Designing a minibinder against an SsgA family sporulation/cell division regulator

The target is an SsgA family sporulation/cell division regulator from Streptomycetaceae, and the sequence used may be one domain of it.

Target sequence: MPVPLEVVGSDLTVLVPGFLWYDVGEPYAVHLDIYTGHSEPITWFFARDLLRTGLREPAGHGDVTIRTDSRERPGHVLITLTGEHSTALMRAQASDIEYFLRQTDDLVLPGTEHEHLDLDTVVGQLLGRPAP

The binder is a minibinder of 93 residues, and its starting sequence serves as the first baseline, the best design so far against which each mutant is compared.

Starting binder sequence: MSLRRRLRNLINLLSGYVPDEKDKYFFFYAILKAYQEVKEILKEEGSEETIEEIREFLEEYEKFVKENIEDFLDEEEKEVYKAFLKAVRKLLQ

Modelled complex:
Amino acid sequence: MPVPLEVVGSDLTVLVPGFLWYDVGEPYAVHLDIYTGHSEPITWFFARDLLRTGLREPAGHGDVTIRTDSRERPGHVLITLTGEHSTALMRAQASDIEYFLRQTDDLVLPGTEHEHLDLDTVVGQLLGRPAP
Amino acid sequence: MSLRRRLRNLINLLSGYVPDEKDKYFFFYAILKAYQEVKEILKEEGSEETIEEIREFLEEYEKFVKENIEDFLDEEEKEVYKAFLKAVRKLLQ
């Protein structure tokens, strides 16, 4: 899903192409691809519930944080992305995030994620057991 | 995507663990994803620099678990986590 991202900290509007996507084979996670003008995007991989929580209250403890932008731009969220050399502050419409989450919920209902995984088999592989 | 970004994404995923829900499936998913990603990185490039960076990542990963997660793990989660650490360390030999 395309998600236009506004770079915060400029007097002029600067939009960066973002792309949120969800794989039912990775039911706990979401991907955010950021296209910065290089040949390949930078991909951020994090919990779906972090994105959901960030619509209501500040969320995140790592390189990705999300919070509401109720002071300056009601109906928007602020996304902080911490890279190797800098931290980027991006703004997105909350409705875009809500729509994306609603589509992912239709594919994999929150609380049923484990039903889309064969964790017992894969844990067995981690422990060095033969595959079936 | 850079090696560092790939490894940092694994800690970002792990940081989504919520102790109040005590969802062992999320924790198993997170550590399993980390094992699979390290294994894939080593298949692509097994240089000494890559191995060293993975060791530094593993130290940070272990610290995060100890400080934020370990006290909330049940016996099964601890057993699987120990197996994960052993399996990753074996890959780095």
């Amino acid at each position: 899903m395309p998600v236009p991202l506004e770079v915060v900290g400029s007097d002029l509007t600067v939009l960066v192409p973002g792309f949120l996507w969800y794989d039912v084979g990775e039911p706990y996670a979401v991907h955010l691809d950021i296209y910065t003008g290089h040949s390949e995007p930078i991909t951020w991989f994090f919990a779906r519930d972090l994105l959901r929580t960030g619509l209501r209250e500040p969320a995140g403890h790592g390189d990705v944080t999300i919070r509401t932008d109720s002071r300056e731009r009601p109906g928007h969220v602020l996304i902080t992305l911490t890279g190797e050399h800098s931290t980027a502050l991006m703004r997105a419409q909350a409705s875009d995030i809500e729509y994306f989450l609603r589509q992912t919920d239709d594919l994999v209902l929150p609380g049923t994620e484990h039903e889309h995984l064969d964790l017992d088999t894969v844990v067995g592989q981690l422990l060095g057991r033969p595959a079936p | 995507m850079s090696l560092r970004r790939r490894l940092r994404n694994l800690i970002n995923l792990l940081s989504g663990y919520v102790p109040d829900e005590k969802d062992k499936y999320f924790f198993f998913y997170a550590i399993l994803k980390a094992y699979q990603e390290v294994k894939e990185i080593l298949k692509e490039e097994g240089s000494e620099e890559t191995i060293e960076e993975i060791r530094e990542f593993l130290e940070e990963y272990e610290k995060f678990v100890k400080e934020n997660i370990e006290d909330f793990l049940d016996e099964e989660e601890k057993e699987v986590y120990k197996a994960f650490l052993k399996a990753v360390r074996k890959l780095l030999q």

No binding was measured at any point; the structures and the effects described here are both outputs of a structure prediction model.

Binding to the target is examined first for the Phe26Ser, Tyr29Asn, Tyr35Asp mutant, and the result is a predicted loss relative to the baseline. All three edits are in binder helix 2. Phe26 packs on target residues Tyr28 and Ala47, and Ser26 keeps only Tyr28. Tyr29 hydrogen-bonds to Glu26 of the target and packs on Glu26, Tyr28 and Leu117; Asn29 loses the hydrogen bond and touches Tyr28 and Leu119 instead. Asp35 all but loses the contact that Tyr35 makes with Leu126. A likely reason is that small polar side chains replace large aromatic ones on a largely nonpolar surface. The baseline is unchanged.

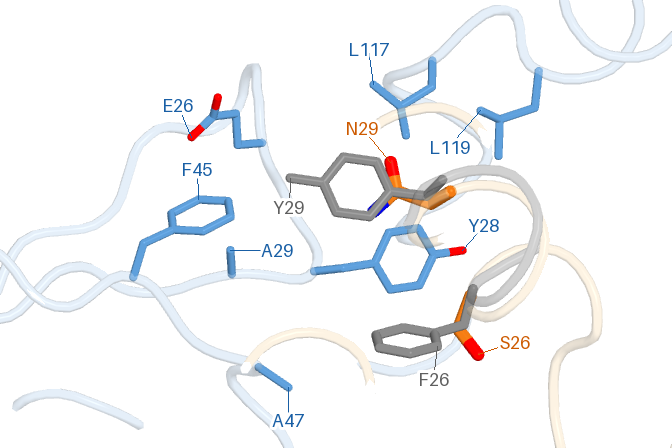
Close-up of Phe26Ser and Tyr29Asn, with the old side chains in gray, the new ones in orange and target residues, among them Glu26, Tyr28, Ala47 and Leu117, in blue. These views use one predicted model apiece and draw its polar contacts as dashes; the text counts only contacts that most of the models share.

In silico, Asp20Pro should not alter affinity for the target. Residue 20 lies in the loop between binder helices 1 and 2, and neither Asp20 nor Pro20 has a lasting contact with the target. The one change nearby is that binder Glu21 no longer sits close to Asp49 of the target, a pairing of like charges. Relief of that repulsion might be expected to help, but the predicted effect is nil. The edit is not carried forward.

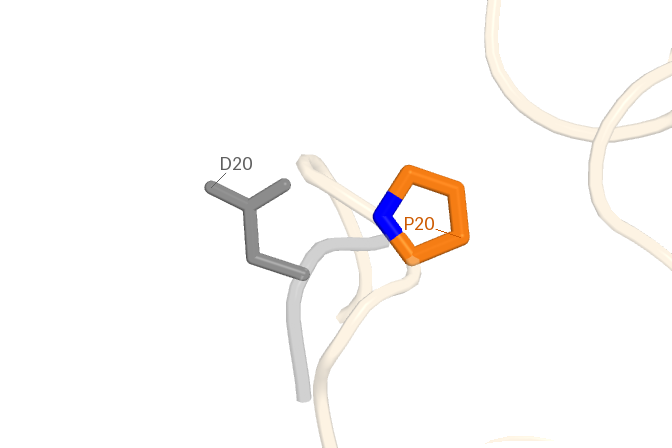
Close-up of Asp20Pro, with the old binder laid onto the new pose and no target residue near enough to be drawn.

Concerning Met1His, Asn12Trp and Lys33His, the mutant is predicted to weaken affinity for the target by a large margin. His1 loses the packing of Met1 on target Thr43. In helix 1, Asn12 hydrogen-bonds to the backbone of Asp63; Trp12 packs on Trp44, Asp63 and Val64 and bonds to the backbone of Thr82, while neighbouring Arg5 loses its own contacts with Trp44, Asp63 and Thr82. In helix 2, His33 gives up the salt bridge of Lys33 with Glu26. The bulk of Trp12 probably displaces Arg5, though the share of each edit is unknown. The baseline stands.

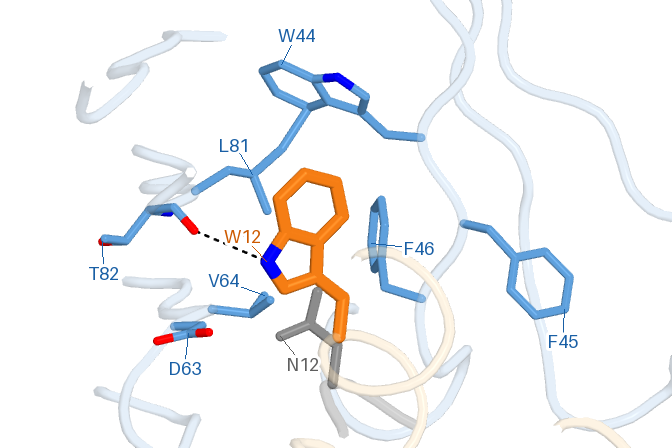
Close-up of Asn12Trp, with target residues Trp44, Asp63, Val64 and Thr82 among those drawn.

The Arg5Gln, Pro19Val, Lys82Glu mutant, modelled in complex with the target, is seemingly a stronger binder. Arg5, in helix 1, packs on Trp44, forms a salt bridge with Asp63 and bonds to the backbone of Thr82. Gln5 gives up the last two, but packs on Ile42 and Trp44 and hydrogen-bonds to the backbone of Thr43. At the end of the same helix, Pro19 has no lasting contact, whereas Val19 packs on Leu50 and Thr53. Residue 82, in helix 4, touches nothing on the target in either form. The new nonpolar contact of Val19 plausibly helps, but the edits are not separated. All three enter the baseline.

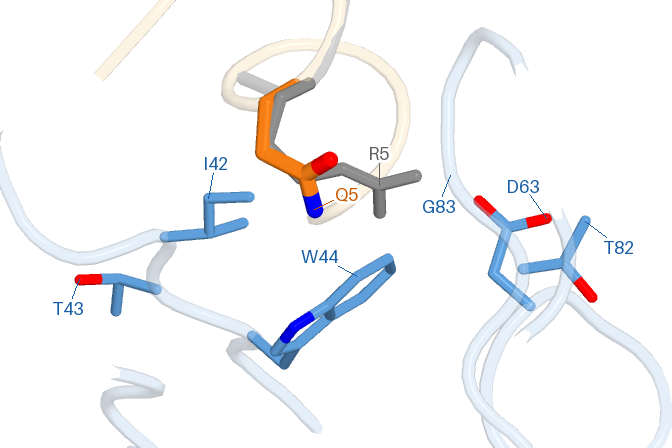
Close-up of Arg5Gln, with Ile42, Thr43, Trp44, Asp63 and Thr82 of the target among the residues drawn.

Binding to the target is examined next for the Met1Tyr, Val18Ser, Phe26Gly mutant, and the result is a large predicted loss relative to the baseline. Tyr1 still packs on Thr43, but the hydrogen bond from the backbone of residue 1 to Glu40 is gone. Val18, near the end of helix 1, packs on His61, and Ser18 does not. Gly26 retains only a marginal contact with Tyr28 and none with Ala47, where Phe26 packs on both. Glycine has no side chain to fill the space left by phenylalanine, which probably contributes. None of the edits is kept.

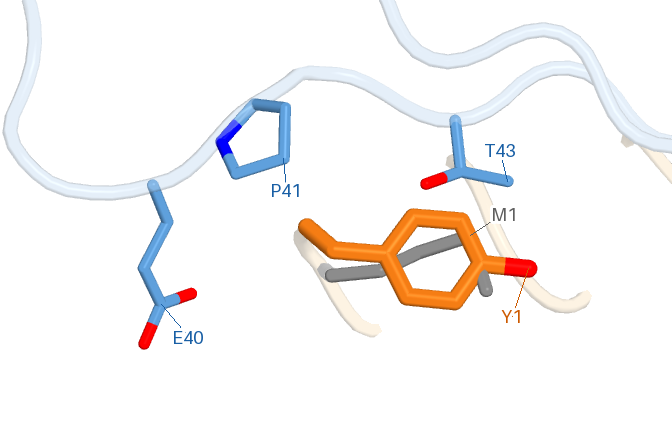
Close-up of Met1Tyr, with target residues Glu40, Pro41 and Thr43.

In silico, Val18Leu should raise affinity for the target. The edit is made alone, so the predicted gain belongs to it. Both Val18 and Leu18 pack on His61, in a target loop, and with leucine in place binder Ser15 packs on His61 as well. Leucine is larger than valine and presumably covers more of the histidine. Leu18 joins the baseline.

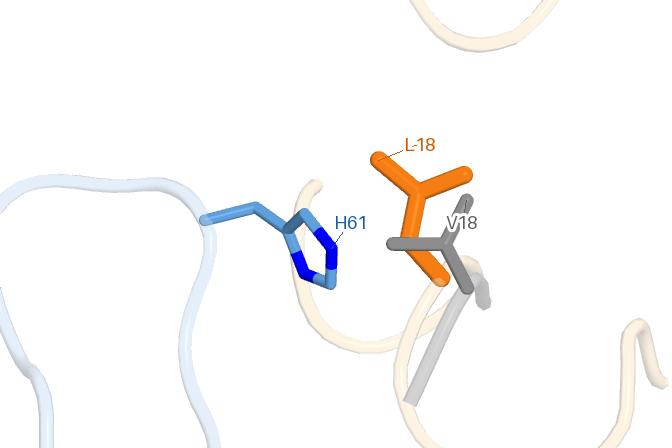
Close-up of Val18Leu beside His61 of the target.

For Arg8His, Leu18Met and Lys33Tyr, the combined effect is predicted to be a large weakening of affinity for the target. In helix 1, Arg8 forms a salt bridge with Asp63, which His8 replaces with a hydrogen bond. Met18 still packs on His61. In helix 2, Lys33 packs on Glu26 and Phe45 and forms a salt bridge with Glu26; Tyr33 keeps only Phe45. Tyrosine carries no positive charge to pair with Glu26, which is a probable part of the loss. The baseline remains as it was.

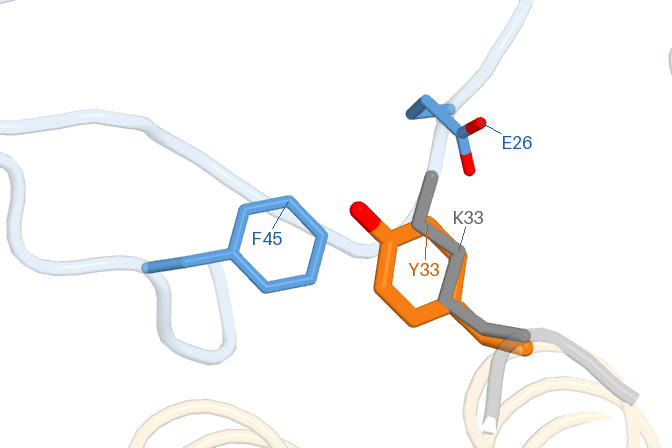
Close-up of Lys33Tyr, with target residues Glu26 and Phe45.

The Arg8Met, Leu13Ile, Leu18Ala mutant, modelled in complex with the target, is seemingly a much weaker binder. All three edits are in helix 1. Met8 packs on Asp63 but cannot form the salt bridge of Arg8. Ile13 touches Ala29, Phe45 and Phe46, more of the target than Leu13, which packs on Phe45 alone. Ala18 scarcely reaches His61, probably because its side chain is too short. The extra contacts of Ile13 evidently do not compensate for the rest, and the mutant is set aside.

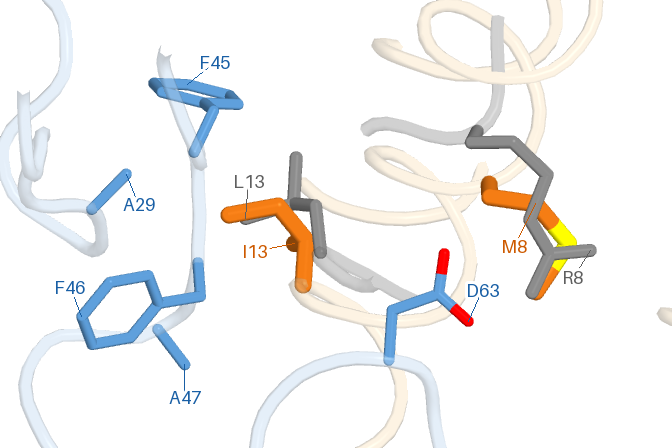
Close-up of Leu13Ile and Arg8Met, with Ala29, Phe45, Phe46 and Asp63 among the target residues drawn.

Binding to the target is likewise examined for the Gln5Tyr, Leu18Thr, Val80Phe mutant, and the result is a large predicted loss relative to the baseline. Tyr5 packs on Ile42 but loses both the contact with Trp44 and the hydrogen bond of Gln5 to the backbone of Thr43. Thr18 exchanges the packing of Leu18 on His61 for a hydrogen bond to it. In helix 4, Val80 packs on Val123 and Leu127, and Phe80 moves to Leu126. The lost hydrogen bond at position 5 may matter, but the three edits cannot be told apart. The baseline is retained.

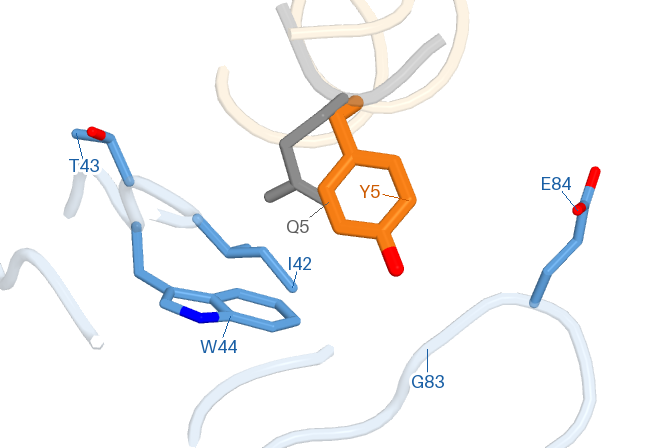
Close-up of Gln5Tyr, with Ile42, Thr43 and Trp44 among the target residues drawn.

In silico, Arg8Tyr, Leu32Ile and Glu79Trp together should lower affinity for the target considerably. Tyr8 packs on Glu84 and no longer pairs with Asp63. In helix 2, Leu32 and Ile32 both pack on Val122; in helix 4, Glu79 and Trp79 both pack on Leu127. The clearest change is thus at position 8, where an uncharged side chain replaces the positive partner of Asp63, and this is a reasonable, though unproven, cause. No edit is carried forward.

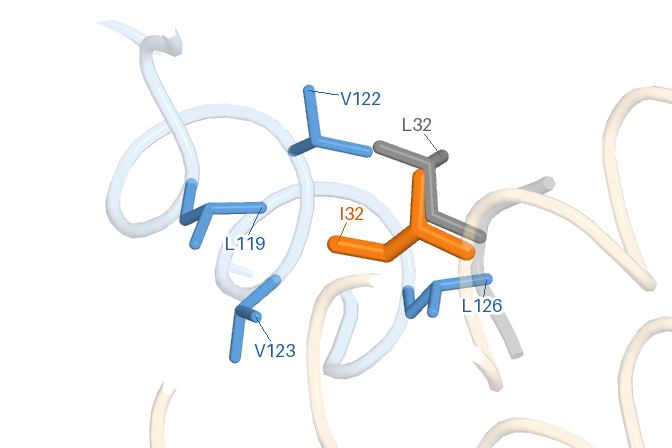
Close-up of Leu32Ile, with target residues Leu119, Val122, Val123 and Leu126.

As for Val19Pro, Phe26Ile and Glu79Asp, the mutant is predicted to weaken affinity for the target by a large margin. Pro19, the residue of the starting design, again has no lasting contact, so the packing of Val19 on Leu50 and Thr53 disappears. Ile26 keeps Tyr28 but not Ala47. Asp79, one carbon shorter than Glu79, hardly reaches Leu127. Less nonpolar surface is buried at positions 19 and 26, which probably accounts for part of the effect. The baseline does not change.

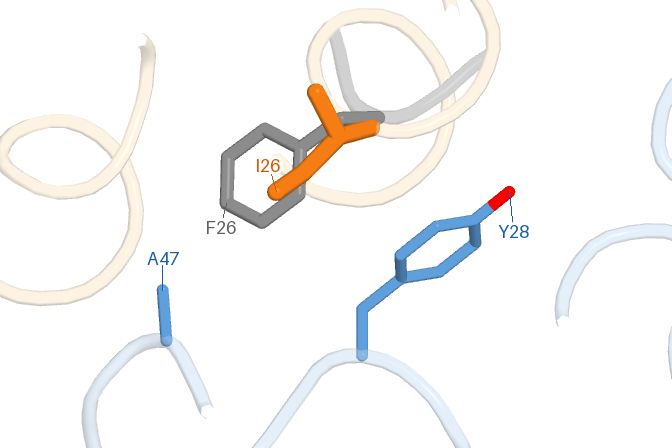
Close-up of Phe26Ile, with target residues Tyr28 and Ala47.

The Phe84Lys mutant, modelled in complex with the target, is seemingly no different as a binder. Phe84, in helix 4, makes only a marginal contact with Leu126, and Lys84 packs on it. Other contacts shift in both directions: Tyr25 of the binder gains a hydrogen bond to Asp120 and Glu76 a salt bridge with Arg129, while Arg4 loses its salt bridge with Glu84 and Val80 its packing on Val123. These changes may simply offset one another. Phe84 stays in the baseline.

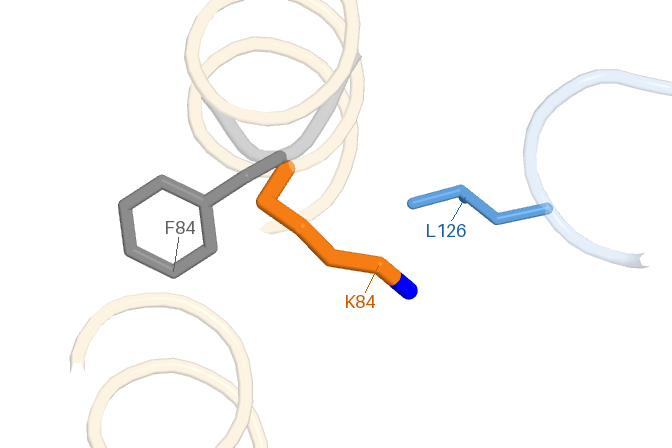
Close-up of Phe84Lys, with target residue Leu126.

Binding to the target is also examined for the Arg4His, Arg8Lys, Val19His mutant, and the result is a large predicted loss relative to the baseline. All three edits are in helix 1. His4 still packs on Glu84 but loses the salt bridge of Arg4, whereas Lys8 keeps the one with Asp63. His19 gains contacts: it packs on Leu50, Ala59, Gly60 and His61, and hydrogen-bonds to His61 and to the backbone of Gly60. The lost charge pair at position 4 may count against the mutant, but the contacts do not account for so large a drop. The edits are discarded.

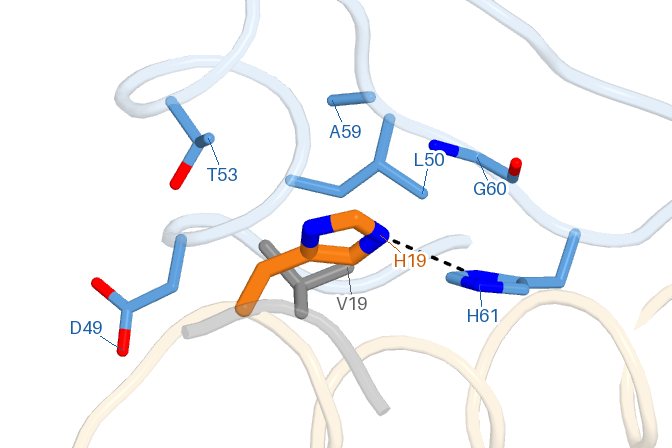
Close-up of Val19His, with Leu50, Thr53, Gly60 and His61 among the target residues drawn.

In silico, Tyr29Met, Leu32Phe and Ala83Leu together should lower affinity for the target substantially. Met29 packs on Tyr28 and Leu117 but loses the contact with Glu26, including the hydrogen bond. Phe32 adds Gln125 to the contact with Val122, and in helix 4 Leu83 adds Leu127 to the contact with Leu126. Methionine has no hydroxyl group with which to replace the hydrogen bond of tyrosine, a likely contributor; the larger side chains at 32 and 83 bring no visible benefit. The baseline is kept.

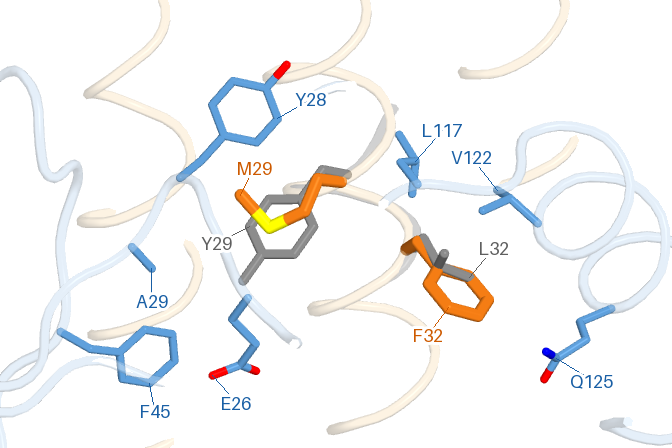
Close-up of Tyr29Met and Leu32Phe, with Glu26, Tyr28, Leu117, Val122 and Gln125 among the target residues drawn.

With Arg8Ile, Phe64Thr and Val80Pro, affinity for the target is predicted to weaken. Ile8 packs on Asp63 without the salt bridge of Arg8. Phe64, in helix 3, makes only a slight contact with His61, and Thr64 makes none. In helix 4, Pro80 holds Val123 but loses Leu127. Proline is poorly suited to the interior of a helix, so strain there may add to the loss, although the edits are not separated. The baseline again stands.

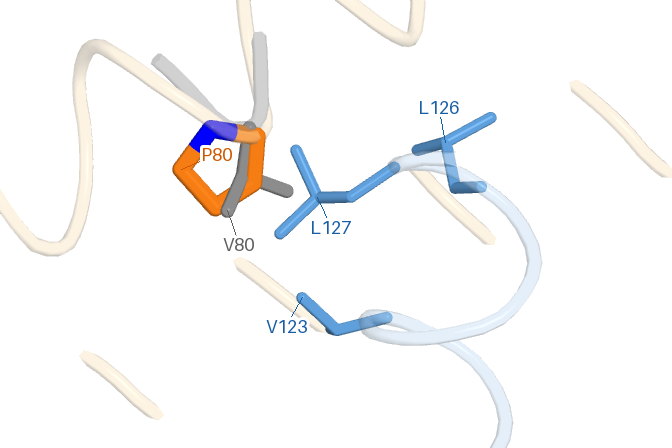
Close-up of Val80Pro, with target residues Val123, Leu126 and Leu127.

The Tyr25Lys, Tyr35Lys, Gln36Glu mutant, modelled in complex with the target, is seemingly a stronger binder. All three edits are in helix 2. Lys25 packs on His114 and Leu119, as Tyr25 does. Tyr35 has no lasting contact in the baseline, while Lys35 packs on Leu126; residue 36 touches nothing on the target before or after. The long hydrocarbon part of lysine can rest on a nonpolar residue, which may explain position 35, but the gain cannot be assigned to one edit. All three are carried forward.

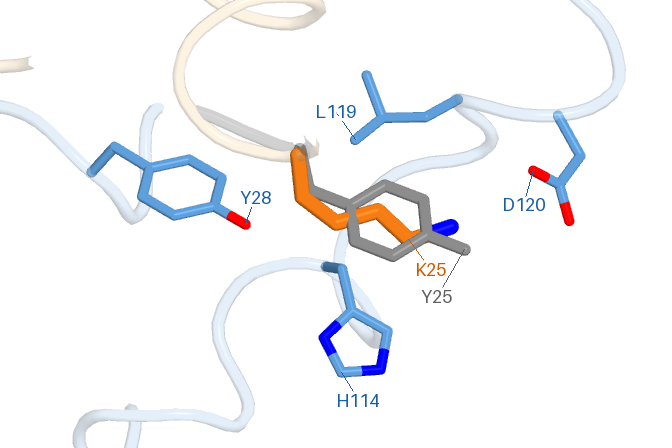
Close-up of Tyr25Lys, with target residues Tyr28, His114, Leu119 and Asp120.

This mutant is the best design overall, and it is predicted to bind far better than the starting design. It differs from the start by Arg5Gln, Val18Leu, Pro19Val, Tyr25Lys, Tyr35Lys, Gln36Glu and Lys82Glu.

Final binder sequence: MSLRQRLRNLINLLSGYLVDEKDKKFFFYAILKAKEEVKEILKEEGSEETIEEIREFLEEYEKFVKENIEDFLDEEEKEVYEAFLKAVRKLLQ

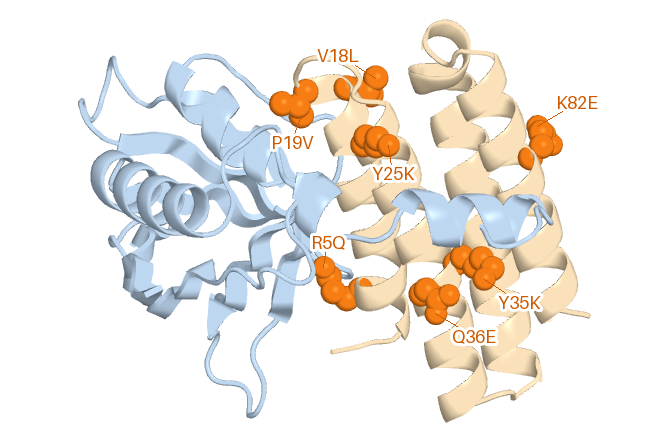
The whole final complex, with the target in pale blue, the binder in pale orange and the side chains that differ from the start as orange spheres.

Taken together, the predictions favor a binder that sets nonpolar side chains against the target's nonpolar patches and places charge only where it finds a partner. The firmest lesson is at position 18, where leucine, tested alone, improves on valine against His61. At position 19, valine against Leu50 and Thr53 is favored over proline or histidine, though always alongside other edits. Phe26 suits Tyr28 and Ala47; serine, glycine and isoleucine all lose Ala47, and all occur in weaker mutants.

Polar contacts need matching partners. Tyr29 and Lys33 both engage Glu26, and every replacement tried there loses that bond and falls in a weaker mutant. Gln5 is favored for its bond to the backbone of Thr43, and Asn12 for its bond to that of Asp63. Arg8 pairs with Asp63 and is best left alone, although lysine preserves the pair in a mutant that still fares much worse, so charge is not the whole account. Long lysines are tolerated at positions 25 and 35, beside His114, Leu119 and Leu126.

What to avoid is bulk at position 12, short or polar side chains at 26, and proline at 80, each with the reservation that it is seen only in combination. Added contacts are no guarantee either, as His19 and Ile13 show. Positions 20 and 84, each tested alone, appear to leave room for change.